The target is a DUF6916 domain-containing protein from an unclassified Caulobacter.

Target sequence: MTLELTADLFDGHVGQTFRVGGVDLTLVLTAVERRAMQAWEAEITSRPPFTLMFRGPADAILPEGLRTLEAEGGPAYDLYIIPTHTPSTAHQNYQAVFN

Starting nanobody, numbered sequentially along the chain: QVQLQESGGGLVQAGGSLRLSCAASGHTSSILVVGWFRQAPGKEREFVGAIIWSDGRTSYADSVKDRFTISRDNAKNTVYLEMNNLKPEDTAVYYCAANVGEFVRLKNREPYDYWGQGTQVTVSS

Co-folded model of the target and the binder:
């Protein structure tokens, strides 16, 4: 069985808490954002591009890197996570980008 | 390697203000967080506040929130601690510290790899 990472796979996880492997940190998946495929991209990939949006606590920061994120009671995913500019003092945001 | 040097400490009357500086040198592009800590005689070193290097977001200990402000000057690789409405209980040696590229809970001391030598702040009543 081949697991394929597509935007549709993550729609059911929106609002769920994910544990980050190896560190004491949890993130919430807040959105799956789909981007329209540009013409040049259609020549080199069939997967529509998407971005996973995560929210974490303001009192911690996880640097950019490949992370194992495990949904509560669900599967674990290996995602490349990037901390993003977060103007709010209430949380720290992260993204995983799939182009 | 990152080197940190604090400056700006001194003697100040209660209700007064001071600005501390933390100048960073060396491999400063690897810095993720700069934190300020303080240690009063006979006490444990405690968190004061921190700034995320990349976006300038700050976090503060409750005891100094609304009185202390952390900022940075990227051109000078310098972080500032602006301390206002100082109280005698703020008397301590103040340290800046840097985390370089690993997960950090901002208030925890363990993830900070590099520390300055400290600067004394004395608040007289």
């Amino acid at each position: 069985m081949t697991l394929e990472l597509t935007a549709d796979l993550f729609d059911g996880h929106v609002g769920q808490t994910f544990r980050v492997g190896g560190v004491d940190l949890t993130l919430v998946l807040t959105a799956v954002e789909r981007r329209a495929m540009q013409a040049w991209e259609a020549e080199i990939t069939s997967r529509p591009p998407f971005t996973l949006m995560f929210r974490g606590p303001a009192d911690a920061i996880l640097p950019e890197g490949l992370r194992t994120l495990e949904a509560e009671g669900g599967p674990a995913y290996d995602l490349y996570i990037i901390p993003t500019h977060t103007p709010s003092t209430a949380h720290q945001n992260y993204q995983a980008v799939f182009n | 390697q990152v080197q940190l040097q604090e400056s700006g400490g001194g003697l100040v009357q209660a209700g007064g203000s001071l600005r501390l500086s933390c100048a960073a040198s060396g491999h400063t592009s690897s810095i993720l967080v700069v934190g300020w800590f303080r240690q009063a005689p006979g006490k444990e070193r405690e968190f004061v506040g921190a700034i995320i290097w990349s976006d300038g977001r700050t976090s503060y200990a409750d005891s100094v929130k609304d009185r202390f402000t952390i900022s940075r000057d990227n051109a000078k690789n310098t972080v500032y601690l602006e301390m206002n409405n100082l109280k005698p209980e703020d008397t301590a040696v103040y340290y800046c510290a840097a985390n370089v590229g690993e997960f950090v809970r901002l208030k925890n001391r363990e993830p900070y790899d590099y520390w300055g030598q400290g600067t004394q702040v004395t608040v007289s009543s």

All structures and effects on binding described here are computed predictions, not laboratory measurements.

## Design 1: L32F and D55E

In the binder's CDR1, Leu32 rests against the target's Ile61 and Pro63, while Asp55 in CDR2 lies against the target's His85. With L32F and D55E together, the design outperforms the start by a wide margin in silico and becomes the parent sequence.

Phe32 keeps both contacts and adds the target's Leu62. Glu55, one methylene longer than aspartate, forms hydrogen bonds to the target's Gln92 and the backbone of Thr86. Broader nonpolar coverage and longer polar reach may both help, but this pair cannot separate them.

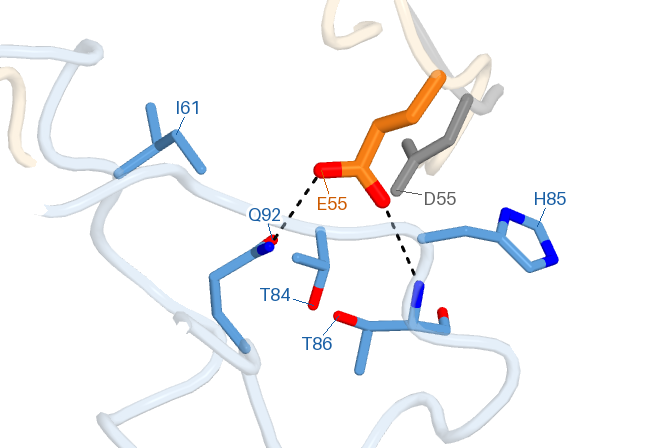
D55E near the target's His85, Thr86 and Gln92, with the old side chain gray, the new one orange and target residues blue. Throughout, dashed lines are the polar contacts of just the one model drawn; only those that persist from model to model count as bonds in the text.

## Design 2: F32W and L106N

The binder's Phe32 covers target residues Ile61 to Pro63. Leu106, in CDR3, touches the target's Asp59 and shares a backbone hydrogen bond with it. Combining F32W with L106N underperforms badly in silico, so the parent sequence stays.

No reliable binding arrangement emerges. Tryptophan may be too large, or asparagine too polar to replace leucine.

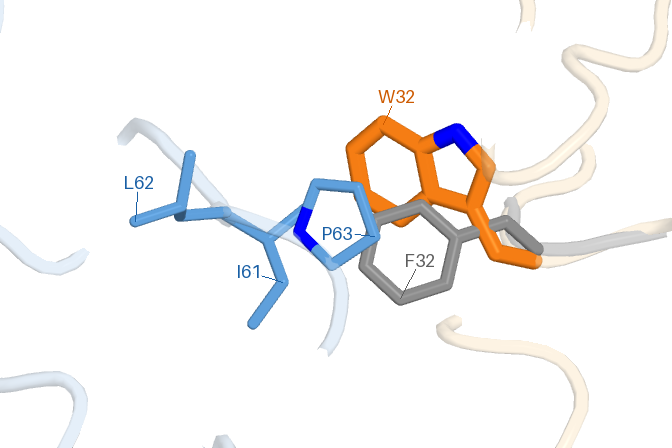
F32W laid onto the earlier design's pose, beside the target's Ile61, Leu62 and Pro63.

## Design 3: R105F

Arg105 in CDR3 forms a salt bridge with the target's Asp59, donates a hydrogen bond to the backbone of Asp24 and leans on Ala60. R105F underperforms the parent sequence in silico and is dropped.

Phe105 sits against the target's Asp24 and Ala60, but both polar interactions are gone. A neutral ring is probably a poor substitute for a positive charge between two aspartates.

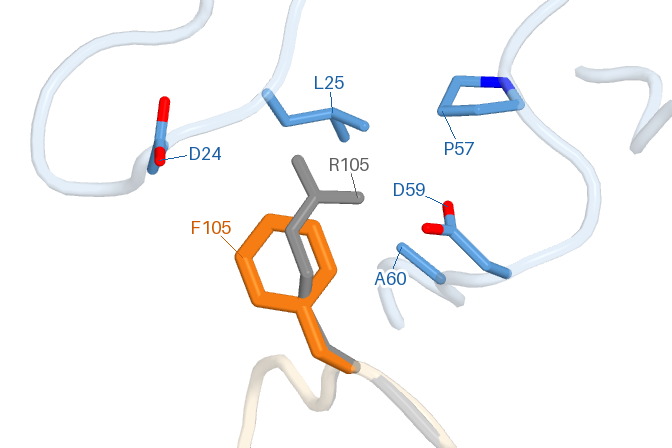
R105F among the target's Asp24, Asp59 and Ala60.

## Design 4: V104Q

Val104 in CDR3 pairs with the target's Ile61 through a backbone hydrogen bond. In silico, V104Q underperforms severely, and valine is retained.

The binder's placement becomes uncertain. Glutamine has the same backbone groups, so the contact alone does not explain this. The branched, nonpolar valine may help hold the loop in the shape that pairing requires.

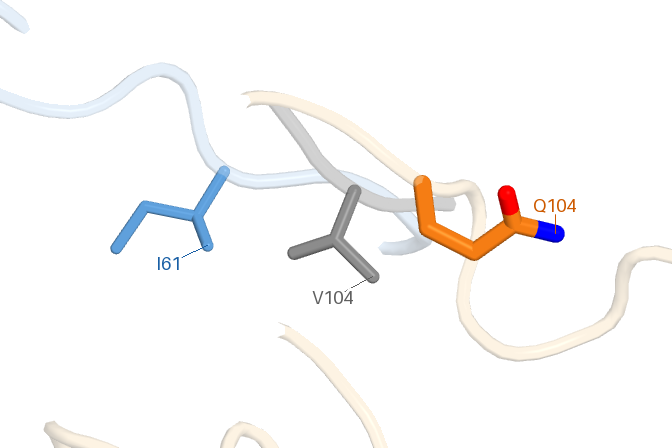
V104Q beside the target's Ile61.

## Design 5: F32P and L106M

F32P replaces the binder's ring over the target's Ile61 to Pro63, and L106M replaces the leucine at the target's Asp59. The pair greatly underperforms in silico and is discarded.

The complex cannot be modelled with confidence. Proline removes the ring and restricts the backbone, making it the likelier cause, although the milder methionine mutation is not tested alone.

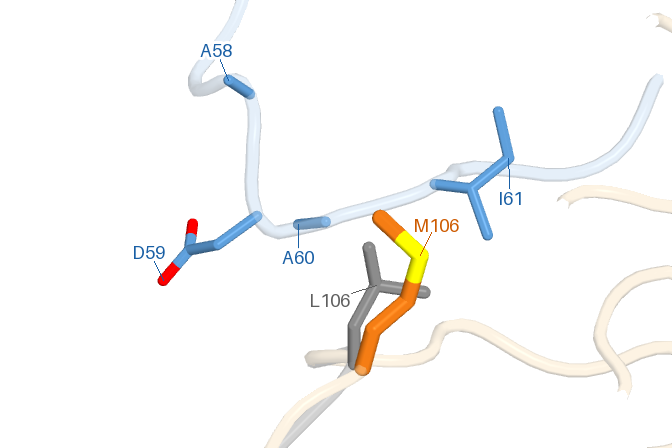
L106M near the target's Asp59, Ala60 and Ile61.

## Design 6: F32W and I52R

The binder's Phe32 and Ile52, the latter in CDR2, both touch the target's Ile61. With F32W and I52R, the design underperforms heavily in silico, leaving the parent sequence in place.

No dependable pose is found. Arginine brings a charge to a nonpolar contact, but tryptophan is common to this design and design 2, so either mutation could be responsible.

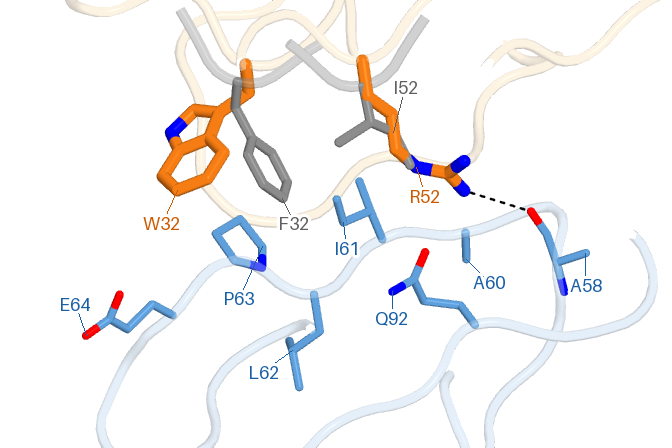
F32W and I52R around the target's Ile61, Leu62 and Pro63.

## Design 7: F32V and E102P

The binder's Glu102, in CDR3, only grazes the target's Ile61 and Pro63, where Phe32 makes fuller contact. F32V with E102P underperforms by a large margin in silico, and neither is kept.

The predicted docking is unreliable. Valine may be too short to cover the patch, while proline could distort CDR3 just ahead of its main contacts.

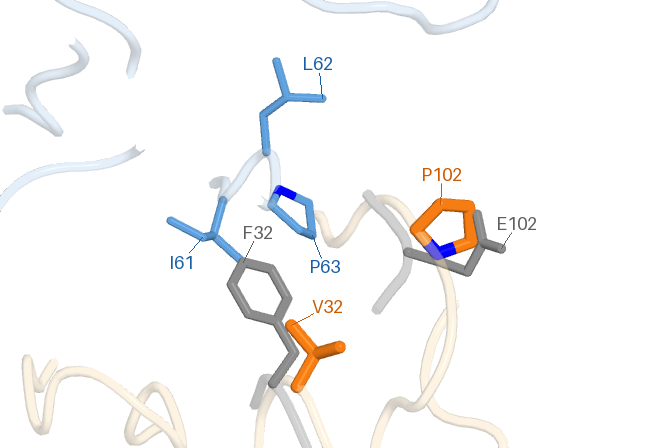
F32V and E102P near the target's Ile61, Leu62 and Pro63.

## Design 8: S54F

Ser54 in CDR2 has no consistent contact with the target. S54F outperforms the parent sequence in silico and is carried forward.

Phe54 lies against the target's Pro83, Thr84 and His85, and its backbone forms a hydrogen bond to His85. The binder's Glu55 also gains contact with that histidine. The ring appears to recruit surface that serine is too small to reach.

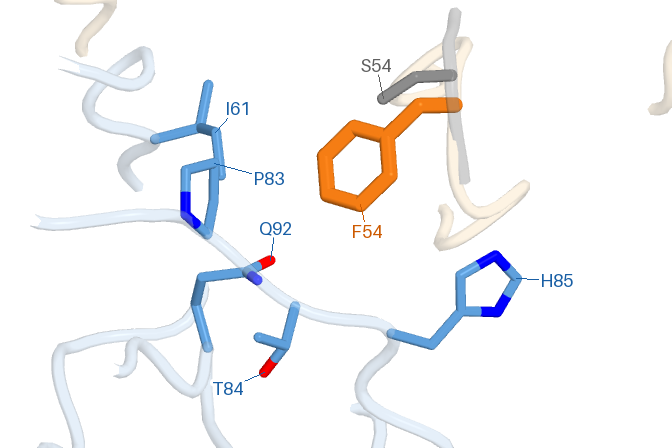
S54F beside the target's Pro83, Thr84 and His85.

## Design 9: F32Y and R105G

F32Y adds a hydroxyl to the ring over the target's Ile61 to Pro63, and R105G removes the side chain linking the target's Asp24 and Asp59. The result underperforms sharply in silico and is set aside.

No trustworthy complex is predicted. Losing arginine is already costly in design 3, and glycine may also loosen the loop, so tyrosine's own effect remains unknown.

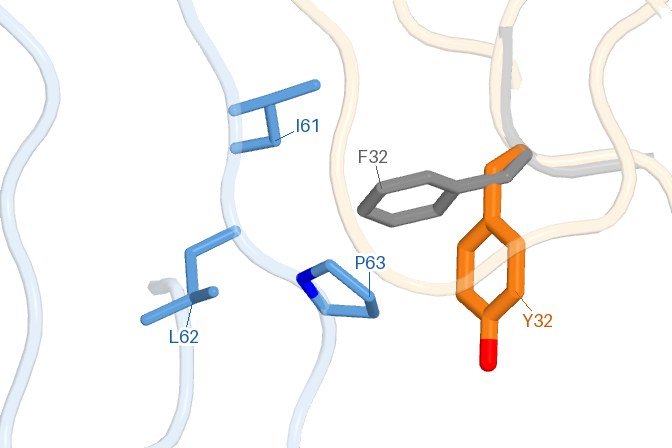
F32Y laid onto the earlier design's pose, next to the target's Ile61, Leu62 and Pro63.

## Design 10: E55D and R105Y

The binder's Glu55 touches the target's His85 and bonds to Thr86 and Gln92, while Arg105 engages the target's Asp24, Asp59 and Ala60. Together, E55D and R105Y underperform in silico, and the parent sequence stands.

Asp55 keeps only the His85 contact. Tyr105 rests on the target's Asp59 and Ala60 without arginine's salt bridge or hydrogen bond, and the binder's Arg57 no longer lies against the target's Gln92. Both mutations give up polar interactions, so both may contribute.

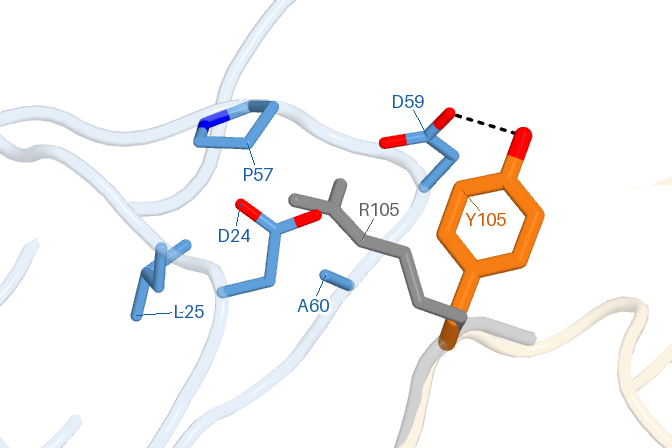
R105Y near the target's Asp24, Asp59 and Ala60.

## Design 11: V33I

Val33 in CDR1 just brushes the target's Ile61. V33I, which adds a single carbon, underperforms drastically in silico and is not adopted.

The binder has no well-defined placement, which so slight a contact does not explain. Tight packing within the nanobody is one possibility.

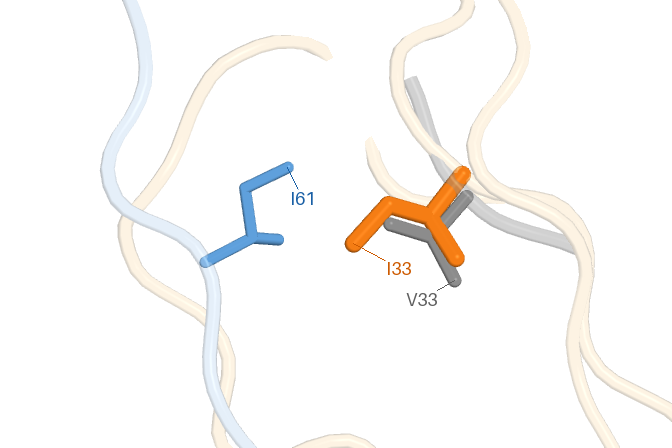
V33I near the target's Ile61.

## Design 12: F54V

The binder's Phe54 spans the target's Pro83 to His85. Against the parent sequence, F54V underperforms strongly in silico, so phenylalanine stays.

Val54 makes no lasting target contact, and the binder's Arg105 loses touch with the target's Ala60. Like serine, valine seems too short for this site, though that alone may not account for so large a drop.

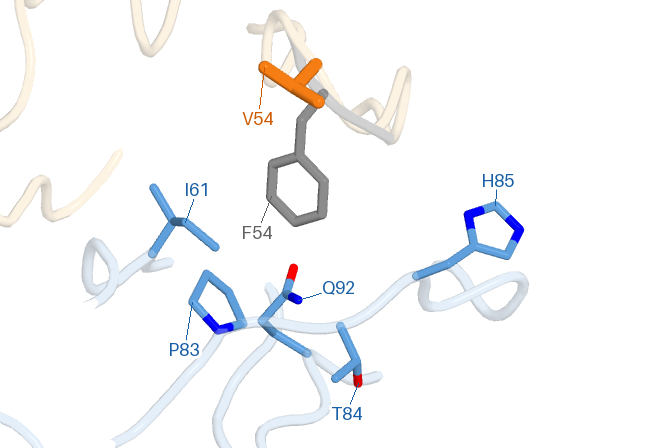
F54V near the target's Pro83, Thr84 and His85.

## Design 13: G101W and V104F

In CDR3, Gly101 has only a marginal contact with the target's Pro63, and Val104 pairs with the backbone of the target's Ile61. Introducing G101W and V104F gives a design that greatly underperforms in silico and is abandoned.

Its binding mode is unresolved. Either bulky ring could disturb the loop, although design 4 already marks position 104 as sensitive.

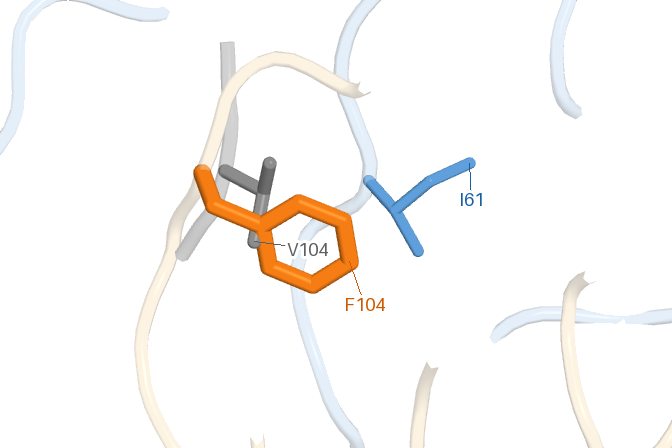
V104F beside the target's Ile61.

## Design 14: V104D

V104D puts a short, charged side chain on the binder residue paired with the target's Ile61. In silico it underperforms by a wide margin, and the parent sequence keeps valine.

Again the binder cannot be placed reliably. Aspartate is close to valine in size, so length alone is unlikely to explain this position's sensitivity. Nonpolar character and branching near the backbone may matter.

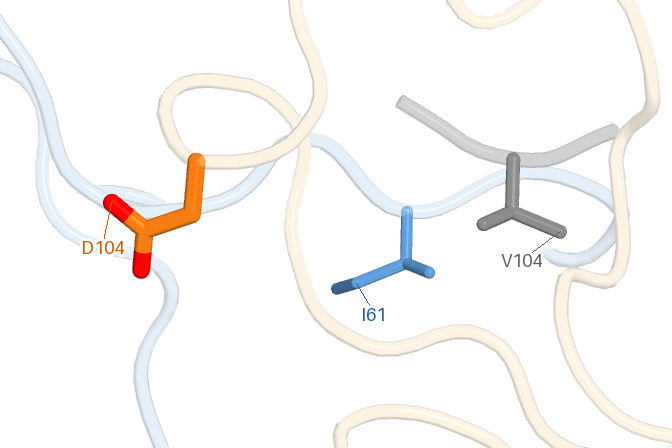
V104D laid onto the earlier design's pose, beside the target's Ile61.

## Design 15: R57K and L106F

Arg57 in CDR2 touches the target's Ala58 and Gln92, with hydrogen bonds to Gln92 and the Ala58 backbone. The binder's Leu106 contacts the target's Asp59. R57K with L106F outperforms in silico, and both mutations enter the parent sequence.

Lys57 keeps a bond to the target's Gln92 and trades Ala58 for the backbones of Thr86, Ser88 and His91, a loop whose carbonyls plausibly suit its compact ammonium group. Phe106 preserves the backbone bond and contact with the target's Asp59 while extending over Ala60 and Ile61.

Elsewhere in the binder, Phe54 gains contact with the target's Ile61, Phe103 reaches the target's Asp24, and Arg105 adds a salt bridge to that aspartate. The gain cannot be assigned to either mutation alone.

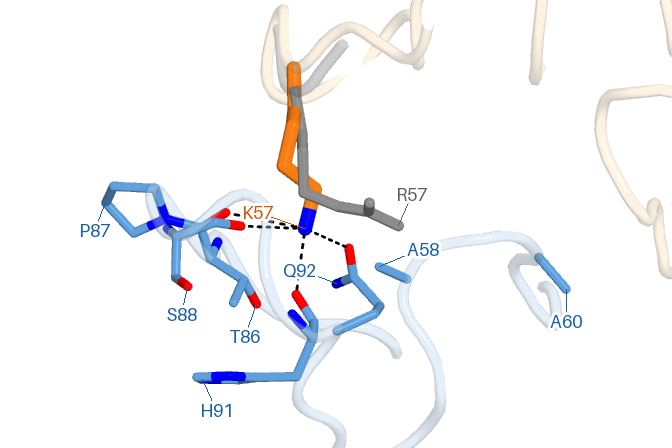
R57K among the target's Ala58, Thr86, Ser88, His91 and Gln92.

## Design 16: F32L

F32L restores the binder's original leucine where phenylalanine covers the target's Ile61, Leu62 and Pro63. The reversion underperforms in silico, so Phe32 remains.

Leu32 misses the target's Leu62, and the binder's Arg105 loses its salt bridge to the target's Asp24. This single mutation shows that phenylalanine contributes in its own right here, probably by covering the patch more fully.

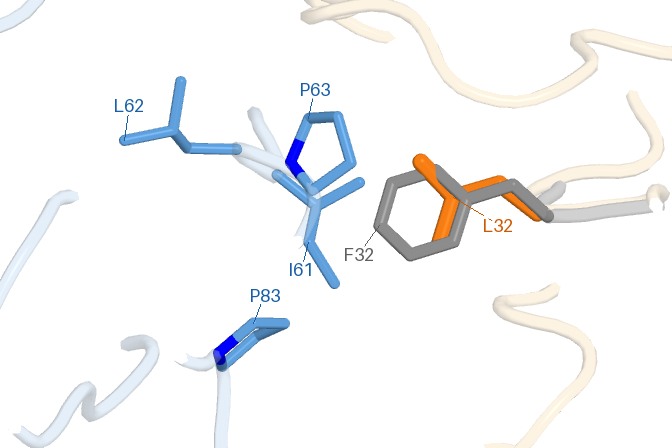
F32L against the target's Ile61, Leu62 and Pro63.

## Design 17: G101K

The binder's Gly101 lies at the fringe of the target's Pro63. G101K roughly matches the parent sequence in silico and is not carried forward.

Lys101 likewise only skims that proline. Its flexible side chain is presumably accommodated without adding a useful interaction.

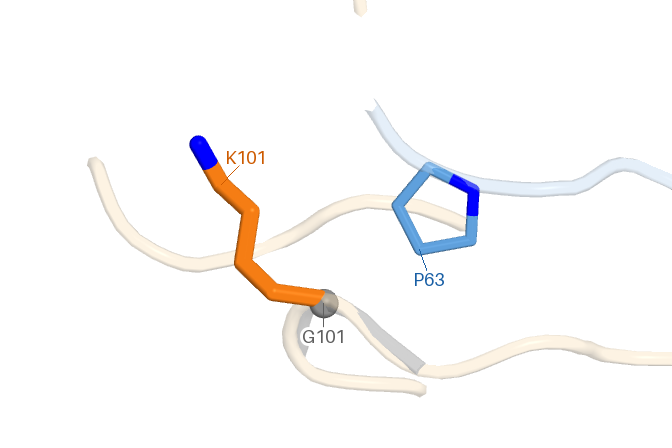
G101K near the target's Pro63.

## Design 18: E55L and V104F

E55L removes the binder's carboxylate that bonds to the target's Thr86 and Gln92, and V104F enlarges the residue paired with the target's Ile61. This combination underperforms severely in silico and is discarded.

The model settles on no credible pose. Leucine cannot make glutamate's side-chain hydrogen bonds, but V104F also appears in design 13 and could suffice to explain the loss.

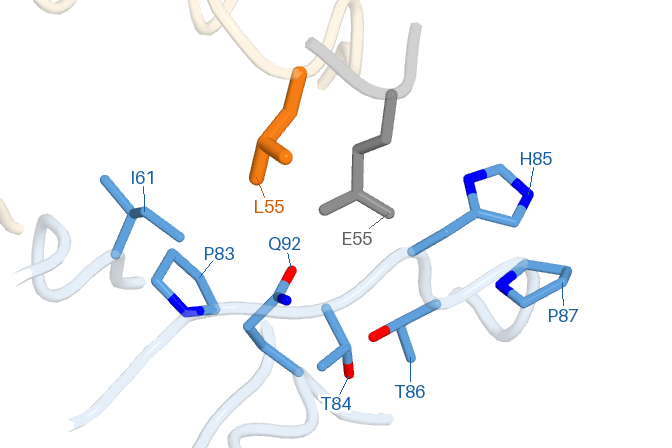
E55L near the target's His85, Thr86 and Gln92.

## Design 19: F103I and V104F

Phe103 in CDR3 contacts two stretches of the target, Val23 to Leu25 and Ala60 to Leu62, and its neighbor Val104 bonds to the Ile61 backbone. With F103I and V104F, the design underperforms heavily in silico, and the parent sequence is unchanged.

The interface is no longer predicted with confidence. Isoleucine may be unable to span both stretches, though the accompanying V104F prevents a separate verdict.

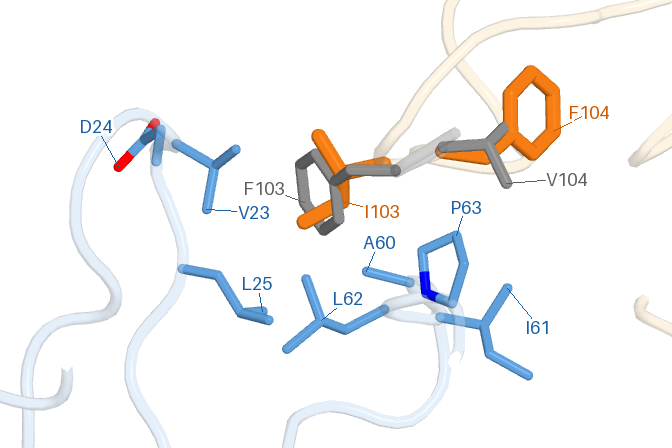
F103I and V104F near the target's Val23 to Leu25 and Ala60 to Pro63.

## What the target favors

The best overall is design 15, which carries L32F, S54F, D55E, R57K and L106F. It far outperforms the starting nanobody in silico, with a confidently predicted interface.

Final sequence: QVQLQESGGGLVQAGGSLRLSCAASGHTSSIFVVGWFRQAPGKEREFVGAIIWFEGKTSYADSVKDRFTISRDNAKNTVYLEMNNLKPEDTAVYYCAANVGEFVRFKNREPYDYWGQGTQVTVSS

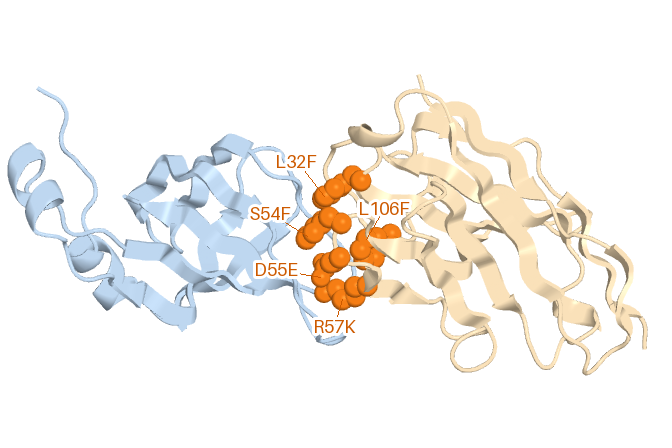
The final complex, with the target pale blue, the binder pale orange and side chains that differ from the start shown as orange spheres.

The predictions favor a nonpolar, largely aromatic surface around the target's Ile61, which is touched by the binder's Phe32, Ile52, Phe54, Phe103 and Phe106. Single mutations support phenylalanine over leucine at 32, and over serine or valine at 54, where the ring also reaches the target's Pro83 and Thr84. The support for Ile52, Phe103 and Phe106 comes only from their contacts and from paired mutations.

Polar interactions flank this surface. CDR3 pairs with the backbone of the target's Asp59 and Ile61 through positions 106 and 104, and the predictions favor arginine at 105, between the target's Asp24 and Asp59. In CDR2, the preferred designs use glutamate at 55 and lysine at 57 to bond with the target's loop from Thr86 to Gln92, although neither is tested alone.

The predictions argue against polar or charged replacements for the binder's Val104, and every design with phenylalanine there also fares poorly. They disfavor small side chains at 54, loss of the positive charge at 105, and even the modest enlargement of Val33 to isoleucine. Tryptophan, tyrosine, proline and valine at 32 appear only in poorly performing pairs, which is grounds for caution. Position 101 tolerates lysine but gains no predicted benefit from it.